# Designing a minibinder against an arginine-rich helical surface: L-2-amino-thiazoline-4-carboxylic acid hydrolase

The target is L-2-amino-thiazoline-4-carboxylic acid hydrolase from Actinomycetes, possibly one domain of it. The binder is a 65-residue minibinder.

Target sequence: MPAPGHVPRRRWWRRALVSRYGARGRDLARAVDAEYSVLVAARPPWGEENRALRFHVRQAILPDLAAYRVLSREHGDAAVARAEVRDLMTAQLLPVLRVVGVLDRVGVPFARMRRLTRWLVPRAFPPAGFTIGWSQDDAHGLRFDVTTCFYLRVLRHYGAPELTGVFCYGDQVVYEQMPRSVRFSRSGTLATGAGRCDFLLQPTGPAGRETMTP
Starting binder sequence: MRIEDMTDEELLELLRRARRGPNMNGEEFAKYFGSDDDDEDDLEDAEYLVEVFEEAVDKLLKDVD

Folding the sequences together gives this model.
């Protein structure tokens, strides 16, 4: 029989929470799994026919939202819980960070990271959930704006739009692992009330390596 | 062996294999990138990730030539 709607990476959640809370972490992990089951059963129908959006809901958004709700109750403080979920989400990124880090260390050039990003972004963040405008795609940079965001839409539906920034932080953590290939900047996000998420990727050119004389 | 425990050389070989050879199935992908496999409902999502991963690796490594 198929298992009930268990949180993905259930043993990882147990180990992570036991590491942080000792024996109480086992109870918290069971609570995260139970909360996930409730959240996934109540998920909105929009996005289920799209593999990327379904993945975002089931594998990224709802596990962290479940943890956020459980830890908010544990701490009695949503801001503390949000910071802890950010740390836990970052720990879950470790395999991605290892891959992009080794590619950066072996010298994958900006041109390839640019082409990958240009290909990956529409595939991982499809038009059914994200409105993306591309304003630059050349040797000097890749610029794009996100003006609607499926993460924010789903989290608003669950009454937790303040959690959206946790996922925005993930973008920064990933690009920071590639300091030889890419310089990443973003001045605002929809999560922080800006009208867009403004992404800019630039090469780390010779100017970035020049010694500055005082 | 998990990705976080690999040396850079082992990880590079995994990436080259993902480009050169037969595509990984979801169970193979989970051995390297997953935490547990006690949830049988993850196979469709694992296959999705394998498809994205292998295409991404091809795009990153193909430009050398």
């Amino acid at each position: 029989m198929p298992a009930p709607g268990h949180v993905p990476r259930r043993r990882w959640w147990r180990r992570a929470l036991v590491s942080r809370y000792g024996a109480r972490g086992r109870d918290l992990a069971r609570a995260v799994d139970a909360e996930y089951s409730v959240l996934v059963a109540a998920r909105p129908p929009w996005g289920e026919e799209n593999r990327a959006l379904r993945f975002h809901v089931r594998q990224a958004i709802l596990p962290d939202l479940a943890a956020y709700r459980v830890l908010s109750r544990e701490h009695g403080d949503a801001a503390v819980a949000r910071a802890e979920v950010r740390d836990l989400m970052t720990a879950q990124l470790l395999p991605v960070l290892r891959v992009v880090g080794v590619l950066d260390r072996v010298g994958v050039p900006f041109a390839r990271m640019r082409r990958l990003t240009r290909w990956l972004v529409p595939r991982a963040f499809p038009p059914a959930g994200f409105t993306i405008g591309w304003s630059q795609d050349d040797a000097h940079g890749l610029r794009f704006d996100v003006t609607t965001c499926f993460y924010l839409r789903v989290l608003r539906h669950y009454g937790a739009p303040e959690l959206t920034g946790v996922f925005c932080y993930g973008d920064q953590v990933v690009y920071e692992q590639m300091p030889r290939s890419v310089r990443f900047s973003r001045s605002g996000t929809l999560a922080t009330g800006a009208g867009r998420c403004d992404f800019l990727l630039q090469p780390t050119g010779p100017a970035g390596r020049e010694t500055m004389t005082p | 062996m998990r990705i976080e425990d690999m040396t850079d050389e082992e990880l590079l070989e995994l990436l080259r294999r993902a480009r050169r050879g037969p595509n990984m199935n979801g169970e193979e992908f989970a051995k390297y990138f997953g935490s547990d496999d006690d949830d049988e409902d993850d196979l469709e999502d694992a296959e999705y990730l394998v498809e994205v991963f292998e295409e991404a690796v091809d795009k990153l490594l193909k430009d050398v030539d």

The site is mostly helical. Target arginines (among them Arg9, Arg51, Arg58, Arg98 and Arg112) surround nonpolar patches formed by Phe55, Pro95, Val99, Val102, Leu116 and Trp119. The starting binder meets it with acidic residues, such as Asp8 against Arg98 and Arg105, and with nonpolar ones, such as Leu12 against Val102 and Val106.

Structures and outcomes alike are computed here; nothing has been measured. Each variant is compared with the parent sequence, the best design so far, which changes only when a variant is predicted to beat it.

## E47D and V52L

Would E47D together with V52L be a step backward for this binder?

No, more like standing still: predicted binding is about the same, and the parent sequence stays. Both residues are in binder helix 3. Asp47 touches target Arg51 as lightly as Glu47 did. Leu52 packs against Trp119 and Leu120, which Val52 only grazes, but binder Asp45 loses its hydrogen bond to Gln59. The gain and the loss may offset each other.

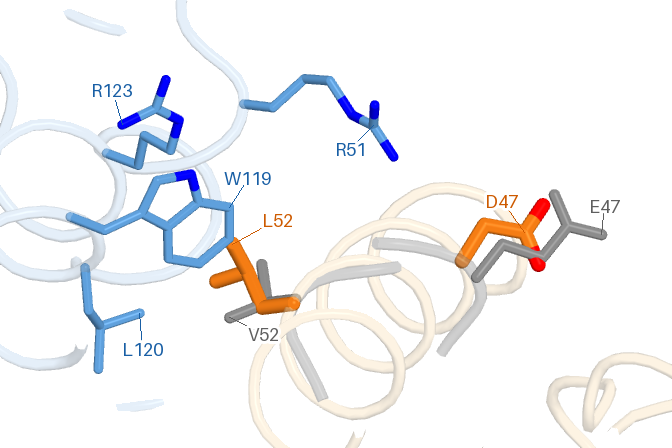
E47D and V52L near target Arg51, Trp119, Leu120 and Arg123, with the old side chains gray, the new ones orange and the target's residues blue. Each close-up shows one of several predicted models, with close polar atoms joined by dashes; the discussion ignores those that don't recur across predictions.

## A56I and K59Q

Which better describes the variant with A56I and K59Q: a stronger binder than the parent sequence, or a weaker one?

Neither; it is predicted to bind equivalently, and the parent sequence is kept. On helix 3, Ala56 has only light contact with target Leu116 and Trp119, whereas Ile56 packs on Leu116 and Leu120. Residue 59 moves from Trp119 to Leu116 as lysine becomes glutamine. The added nonpolar contact brings no predicted gain, and the contacts don't say why.

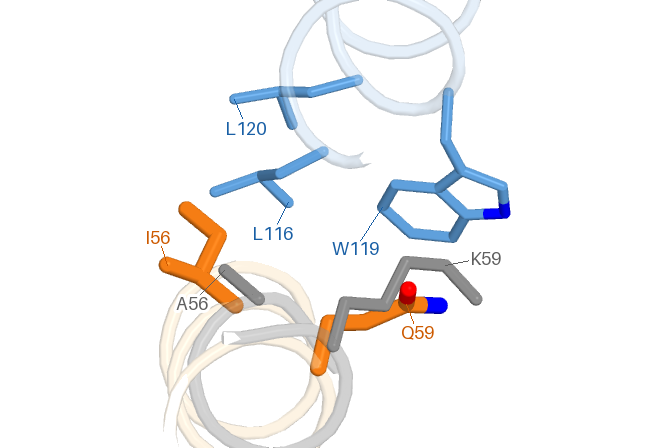
A56I and K59Q near target Leu116, Trp119 and Leu120.

## D8M and S35K

Can you tell me, please, whether binding to the target gets worse or better with D8M and S35K?

Worse, most likely, so the parent sequence stands. In helix 1, Asp8 forms salt bridges with target Arg98 and Arg105 and touches Val102. Ser35, in a loop, rests against Arg9. The variant's placement is too uncertain to read new contacts from. A likely reason is charge: methionine cannot pair with arginine, and Lys35 brings a positive charge towards Arg9. The two mutations cannot be separated.

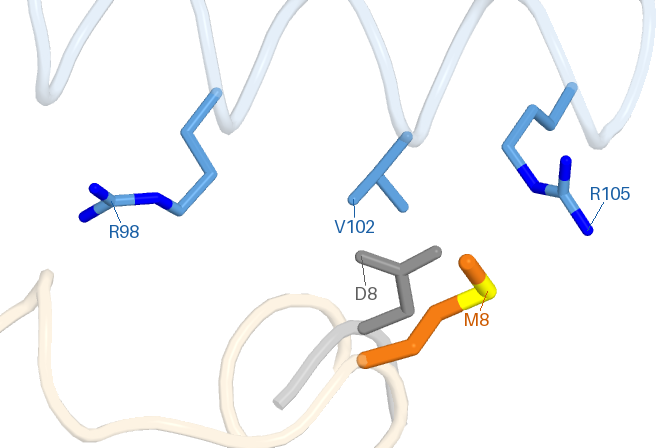
D8M near target Arg98, Val102 and Arg105.

## D45L and V64Q

Explain how D45L and V64Q change binding to the target.

They leave predicted binding as is, and the parent sequence remains. Asp45, in helix 3, packs on target Phe55 and Gln59 and hydrogen-bonds to Gln59. Leu45 gives up that bond but keeps both neighbors and adds Arg58. Near the binder's end, Gln64 touches Arg112 more lightly than Val64 did. Nonpolar contact may make up for the lost polar one.

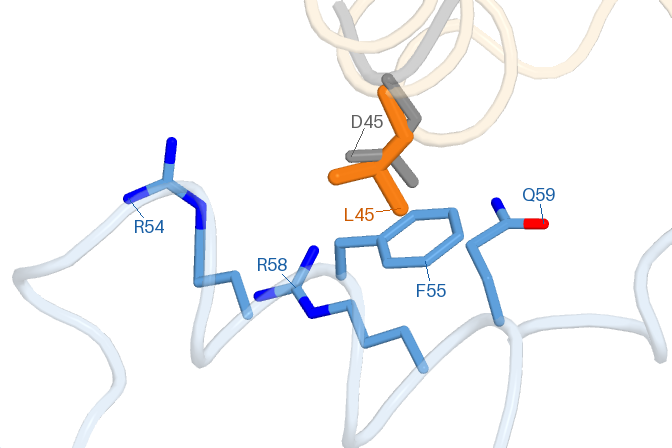
D45L near target Arg54, Phe55, Arg58 and Gln59.

## L12F and Y48K

Would L12F with Y48K be a step backward for this binder?

Yes, predicted binding worsens by a large margin, and the parent sequence is retained. Leu12, in helix 1, packs on target Val102 and Val106; Tyr48, in helix 3, covers Arg51, Ala52 and Phe55. No trustworthy placement emerges for either replacement. Lys48 would bring a positive charge near Arg51, a plausible cost, but the larger Phe12 may be just as much to blame.

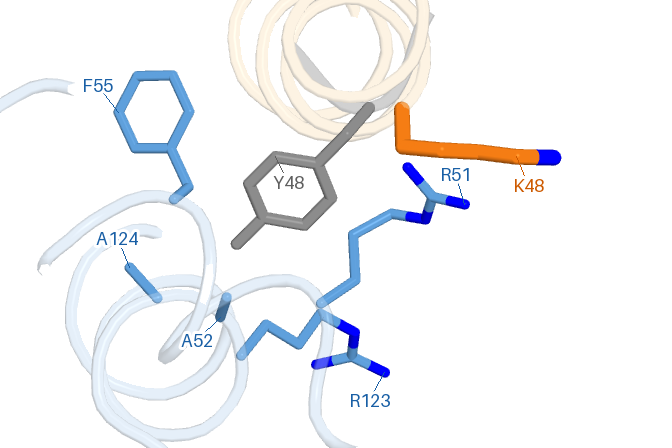
Y48K near target Arg51, Ala52, Phe55, Arg123 and Ala124.

## I3P and D38H

Which better describes the variant with I3P and D38H: a stronger binder than the parent sequence, or a weaker one?

Neither; the prediction puts them level, and the parent sequence continues. In the first loop, Pro3 keeps Ile3's contact with target Pro95 but loses the one with Arg98. Residue 38, in another loop, has no steady contact as aspartate or histidine. Elsewhere, binder Asp41 gains a salt bridge with Arg58 and Asp42 a hydrogen bond to Gln59, which may compensate.

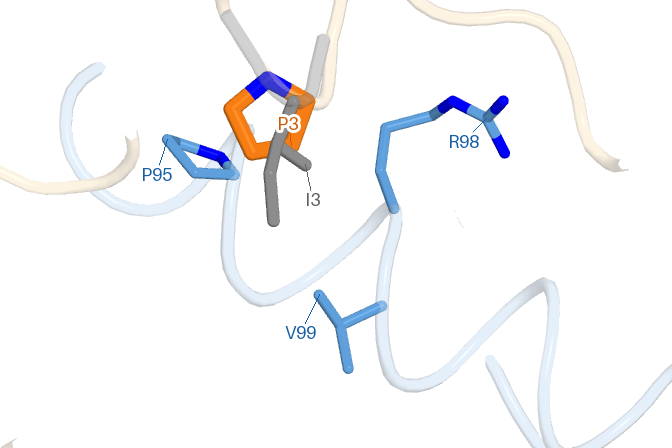
I3P near target Pro95, Arg98 and Val99.

## D41N and L60F

Can you tell me, please, whether binding to the target gets worse or better with D41N and L60F?

Most likely neither, so the parent sequence holds. At the start of helix 3, Asp41 has no steady contact, and Asn41 only brushes target His6 and Gln59. Further along, Leu60 packs on Met113 and Leu116, with its backbone hydrogen-bonded to Arg112. The larger Phe60 also reaches Leu103 and Val108, but binder Leu15 loses Val99 and Leu103. Nonpolar contact seems to be moved around more than added.

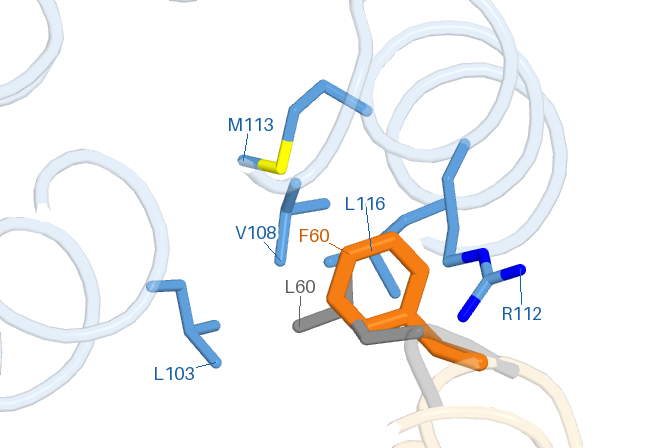
L60F near target Leu103, Val108, Arg112, Met113 and Leu116.

## L49E and K59Q

Explain how L49E and K59Q change binding to the target.

They leave it unchanged, by prediction, and the parent sequence stays in place. Both positions are in helix 3. Glu49 still packs on target Phe55, as Leu49 did, and Gln59 still packs on Trp119, as Lys59 did. With the same neighbors touched, an even result is unsurprising.

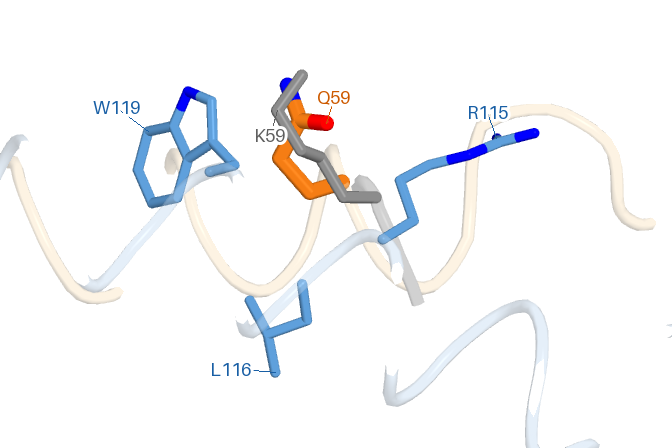
K59Q near target Arg115, Leu116 and Trp119.

## L11I and S35I

Would L11I with S35I be a step backward for this binder?

No, a step forward, and a large one by prediction: this variant becomes the parent sequence. In helix 1, Ile11 packs on target Arg98, Val99 and Val102 exactly as Leu11 did. Ile35 leaves Arg9 and lightly touches Arg11 and Gln59. Nearby, binder Asp45 gains a salt bridge with Arg58, Asp41 packs on Arg58 and Asp36 packs on Arg10. Better-placed acidic residues may help, though the contacts don't fully explain so large a gain or assign it to either mutation.

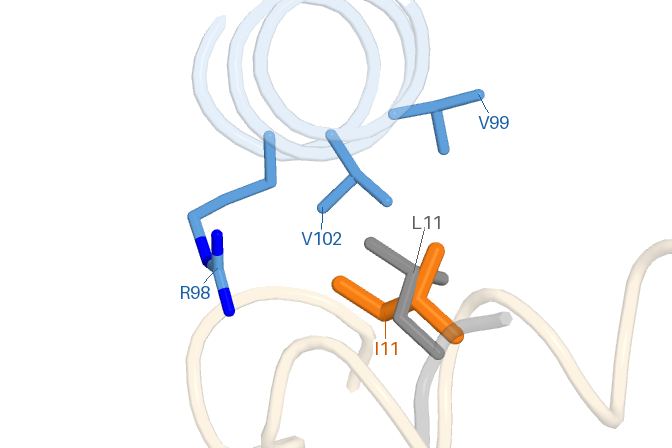
L11I near target Arg98, Val99 and Val102.

## D45N and Y48Q

Which better describes the variant with D45N and Y48Q: a stronger binder than the parent sequence, or a weaker one?

Neither; predicted binding is equivalent, and the parent sequence is unchanged. Asn45 keeps the hydrogen bond to target Gln59 but loses the salt bridge with Arg58 and the contact with Phe55. Gln48 keeps only Arg51 of Tyr48's three neighbors. New hydrogen bonds to Arg9, from binder Gly34's backbone and Asp42's side chain, may offset these losses.

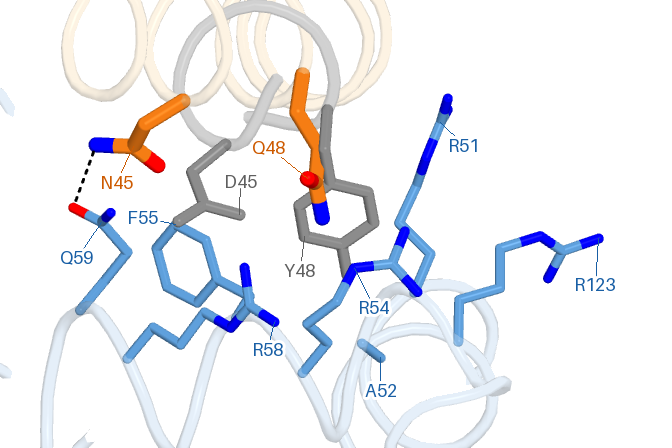
D45N and Y48Q near target Arg51, Ala52, Arg54, Phe55, Arg58, Gln59 and Arg123.

## E44W and Y48D

Can you tell me, please, whether binding to the target gets worse or better with E44W and Y48D?

Worse, most likely, and by far; the parent sequence is kept. In helix 3, Glu44 forms salt bridges with target Arg54 and Arg58. Trp44 instead packs on Arg51, Ala52 and Phe55, the patch Tyr48 had held, while Asp48 pairs with Arg51. The whole binder shifts, and binder Asp37 loses its salt bridge with Arg11. The bulky tryptophan may force that shift, but Y48D could share the blame.

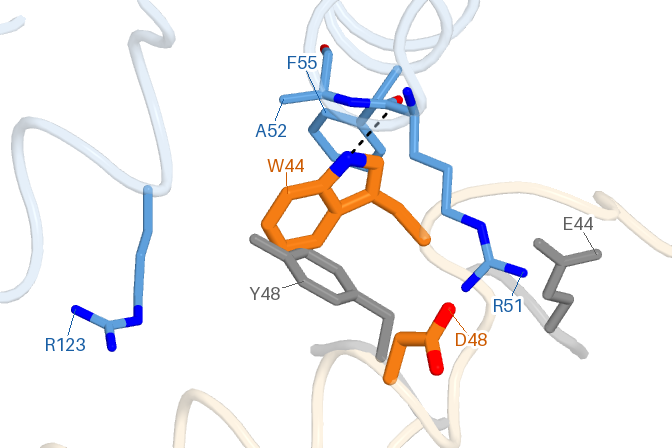
E44W and Y48D near target Arg51, Ala52, Phe55 and Arg123, with the old binder laid onto the new pose.

## D41F and A56Y

Explain how D41F and A56Y change binding to the target.

They erode it severely, by prediction, so the parent sequence survives. Asp41 now packs on target Arg58; Phe41 merely grazes Gln59. Tyr56 gains contact with Leu116 and Leu120, yet binder Asp36 and Asp37 lose their contacts with Arg10 and Arg11. Replacing an acidic residue beside arginine with a nonpolar one is a likely cost, though Tyr56 may contribute.

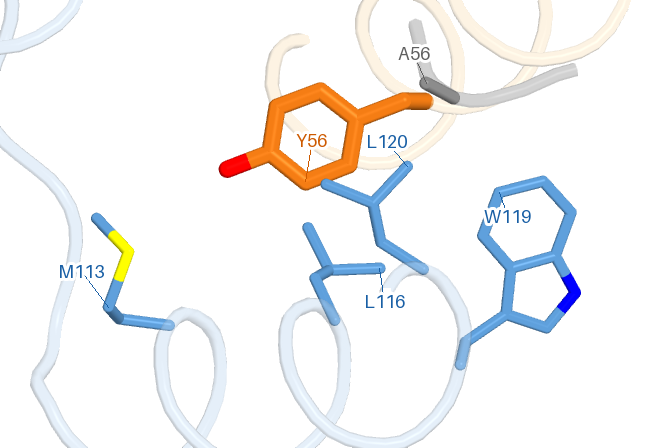
A56Y near target Met113, Leu116, Trp119 and Leu120.

## R2Y and E4Q

Would R2Y with E4Q be a step backward for this binder?

No, more like standing still in the prediction, and the parent sequence persists. Both residues are in the first loop. Arg2 sits near target Arg15, an unfavorable pairing of like charges; Tyr2 packs on Pro95 instead. Gln4 packs on Leu94, which Glu4 touches only lightly. Removing the repulsion brings no predicted gain, perhaps because it was weak to begin with.

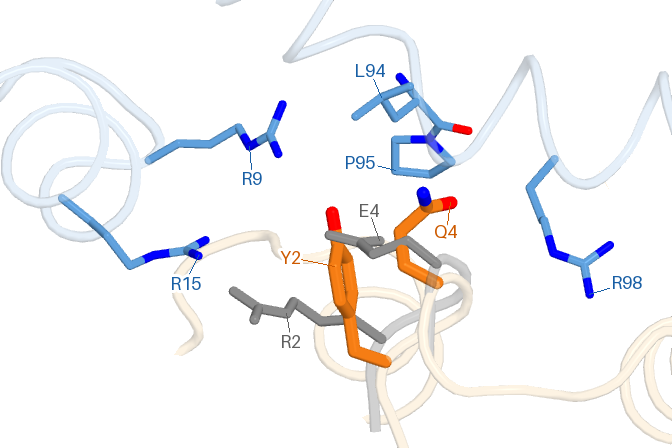
R2Y and E4Q near target Arg9, Arg15, Leu94, Pro95 and Arg98.

## P22E and D41E

Which better describes the variant with P22E and D41E: a stronger binder than the parent sequence, or a weaker one?

A stronger binder, by prediction, and it becomes the parent sequence. Residue 22, in a loop, has no steady target contact before or after. Asp41 packs on target Arg58; Glu41 does so too and adds a salt bridge. Binder Asp39 also gains a salt bridge with Arg58 and a hydrogen bond to His6. Glutamate's longer acidic side chain may suit this spot, though P22E could act indirectly.

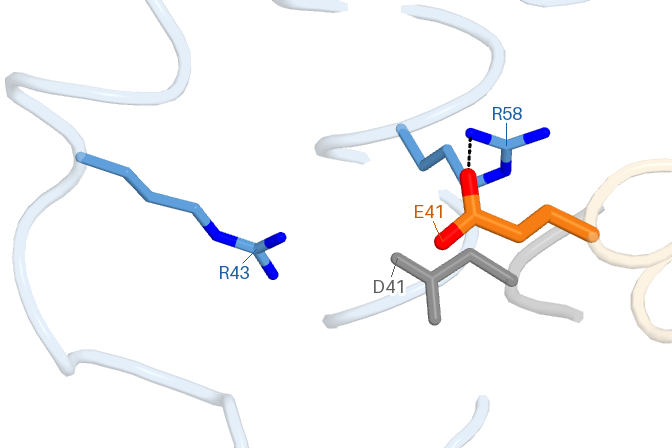
D41E near target Arg43 and Arg58.

## F33Y and D63K

Can you tell me, please, whether binding to the target gets worse or better with F33Y and D63K?

Worse, most likely, and the parent sequence stays. Phe33, in helix 2, packs on target Pro95 and Val99. Tyr33 keeps Pro95, loses Val99 and gains Arg9, partly through a backbone hydrogen bond. Lys63 drops Asp63's light contact with Arg112. The polar hydroxyl on tyrosine may fit poorly in a nonpolar spot, but D63K is not ruled out as the cause.

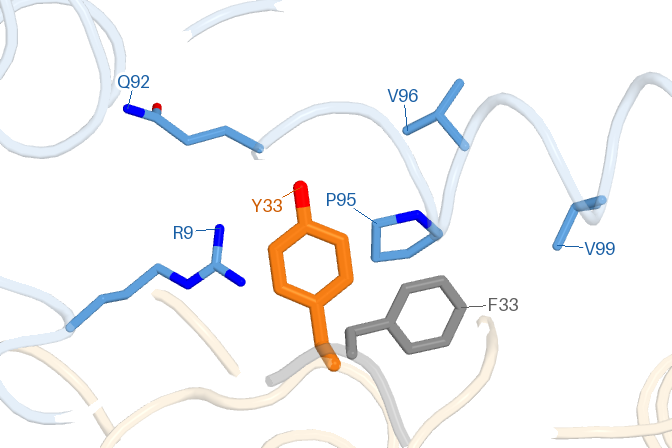
F33Y near target Arg9, Gln92, Pro95, Val96 and Val99.

## D39V and D63N

Explain how D39V and D63N change binding to the target.

They sharply weaken it, by prediction, leaving the parent sequence as it was. Asp39, in the loop before helix 3, hydrogen-bonds to target His6 and forms a salt bridge with Arg58. Val39 has no steady contact. Asn63 touches Arg112 as lightly as Asp63 did. The likelier cause is therefore the lost charge at 39, which valine cannot replace.

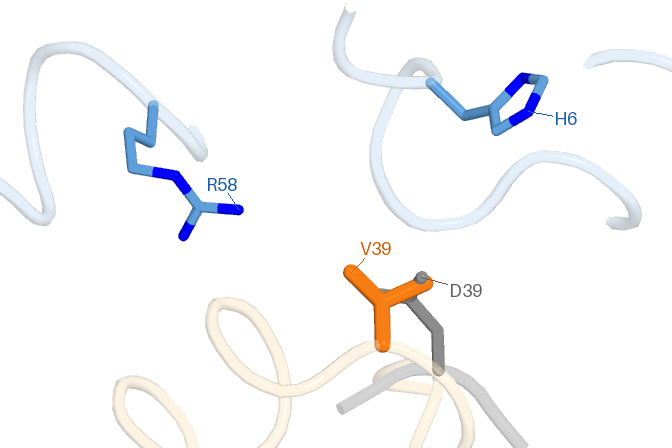
D39V near target His6 and Arg58.

## V52F and K59A

Would V52F with K59A be a step backward for this binder?

No, a step forward, by prediction, and this variant becomes the parent sequence. Val52 only skims target Trp119 and Leu120, while Phe52 packs on both and on Arg123 and Ala124. Ala59 gives up Lys59's contact with Trp119 and packs on Leu116. The broad aromatic side chain probably helps by covering more of the surface, though K59A came with it.

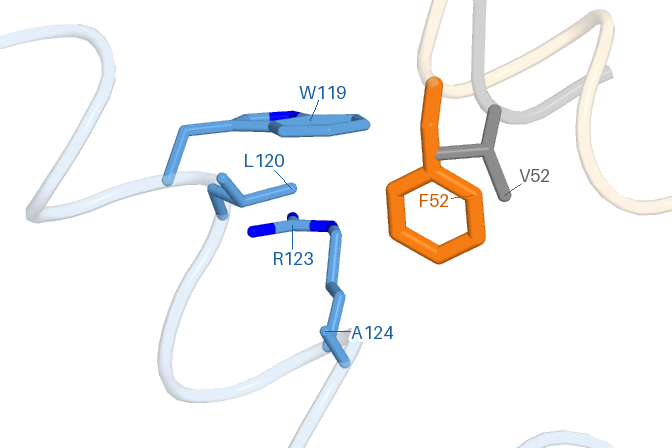
V52F near target Trp119, Leu120, Arg123 and Ala124.

## F33L and A56T

Which better describes the variant with F33L and A56T: a stronger binder than the parent sequence, or a weaker one?

A weaker one, by prediction, so the parent sequence is not replaced. Leu33 keeps the backbone hydrogen bond to target Arg9 and the contact with Pro95, but loses Val99. Thr56 still packs on Leu116, as Ala56 did. Binder Asp37 also loses its salt bridge with Arg11. Leucine's lack of an aromatic ring may matter at 33, though A56T leaves some doubt.

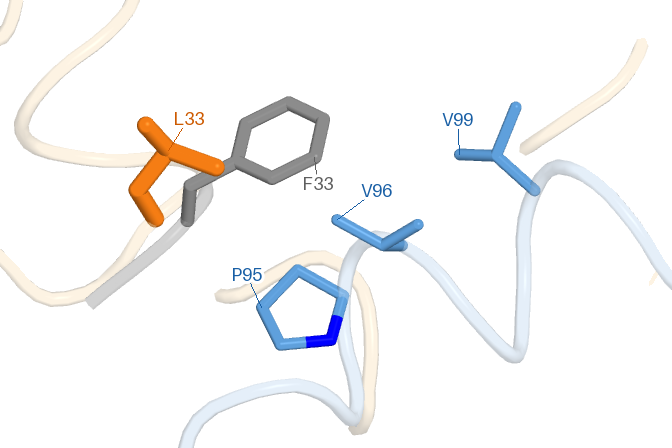
F33L near target Pro95, Val96 and Val99.

## The overall best and what this target wants

The overall best is the variant with V52F and K59A, which also carries L11I, S35I, P22E and D41E. It is predicted to bind far better than the starting design.

Final binder sequence: MRIEDMTDEEILELLRRARRGENMNGEEFAKYFGIDDDDEEDLEDAEYLVEFFEEAVDALLKDVD

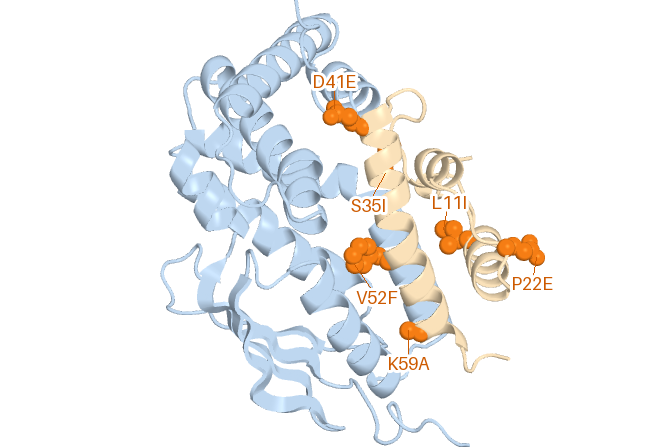
The whole final complex, with the target pale blue, the binder pale orange and the side chains that differ from the start as orange spheres.

The predictions favor acidic side chains facing the target's arginines. Asp39 and Glu41 meet Arg58, and Asp8 meets Arg98 and Arg105. Replacing any of these acids with a nonpolar residue accompanied a loss, though always alongside another mutation. Not every acid is equally critical: position 45 tolerated leucine and asparagine.

Nonpolar side chains suit the patches between the arginines. Phe52 covers Trp119 and Leu120 better than valine, and leucine there brought no gain. Phe33 appears best left alone, since both tyrosine and leucine lost Val99 in weaker variants. Ile11 and Ile35 came with a large gain, but their shares are unknown.

Other positions are more forgiving. Residue 59 accepted glutamine and alanine, and residue 49 accepted glutamate. At 48, glutamine was tolerated, while lysine and aspartate appeared in much weaker variants. At 56, isoleucine was neutral, and tyrosine and threonine appeared in weaker ones.

What to avoid, then, is losing the acids at 8, 39 and 41, adding lysine near Arg9 or Arg51, and placing tryptophan at 44, where the binder shifted. More contact alone is no guarantee: several variants gained nonpolar contacts without any predicted improvement.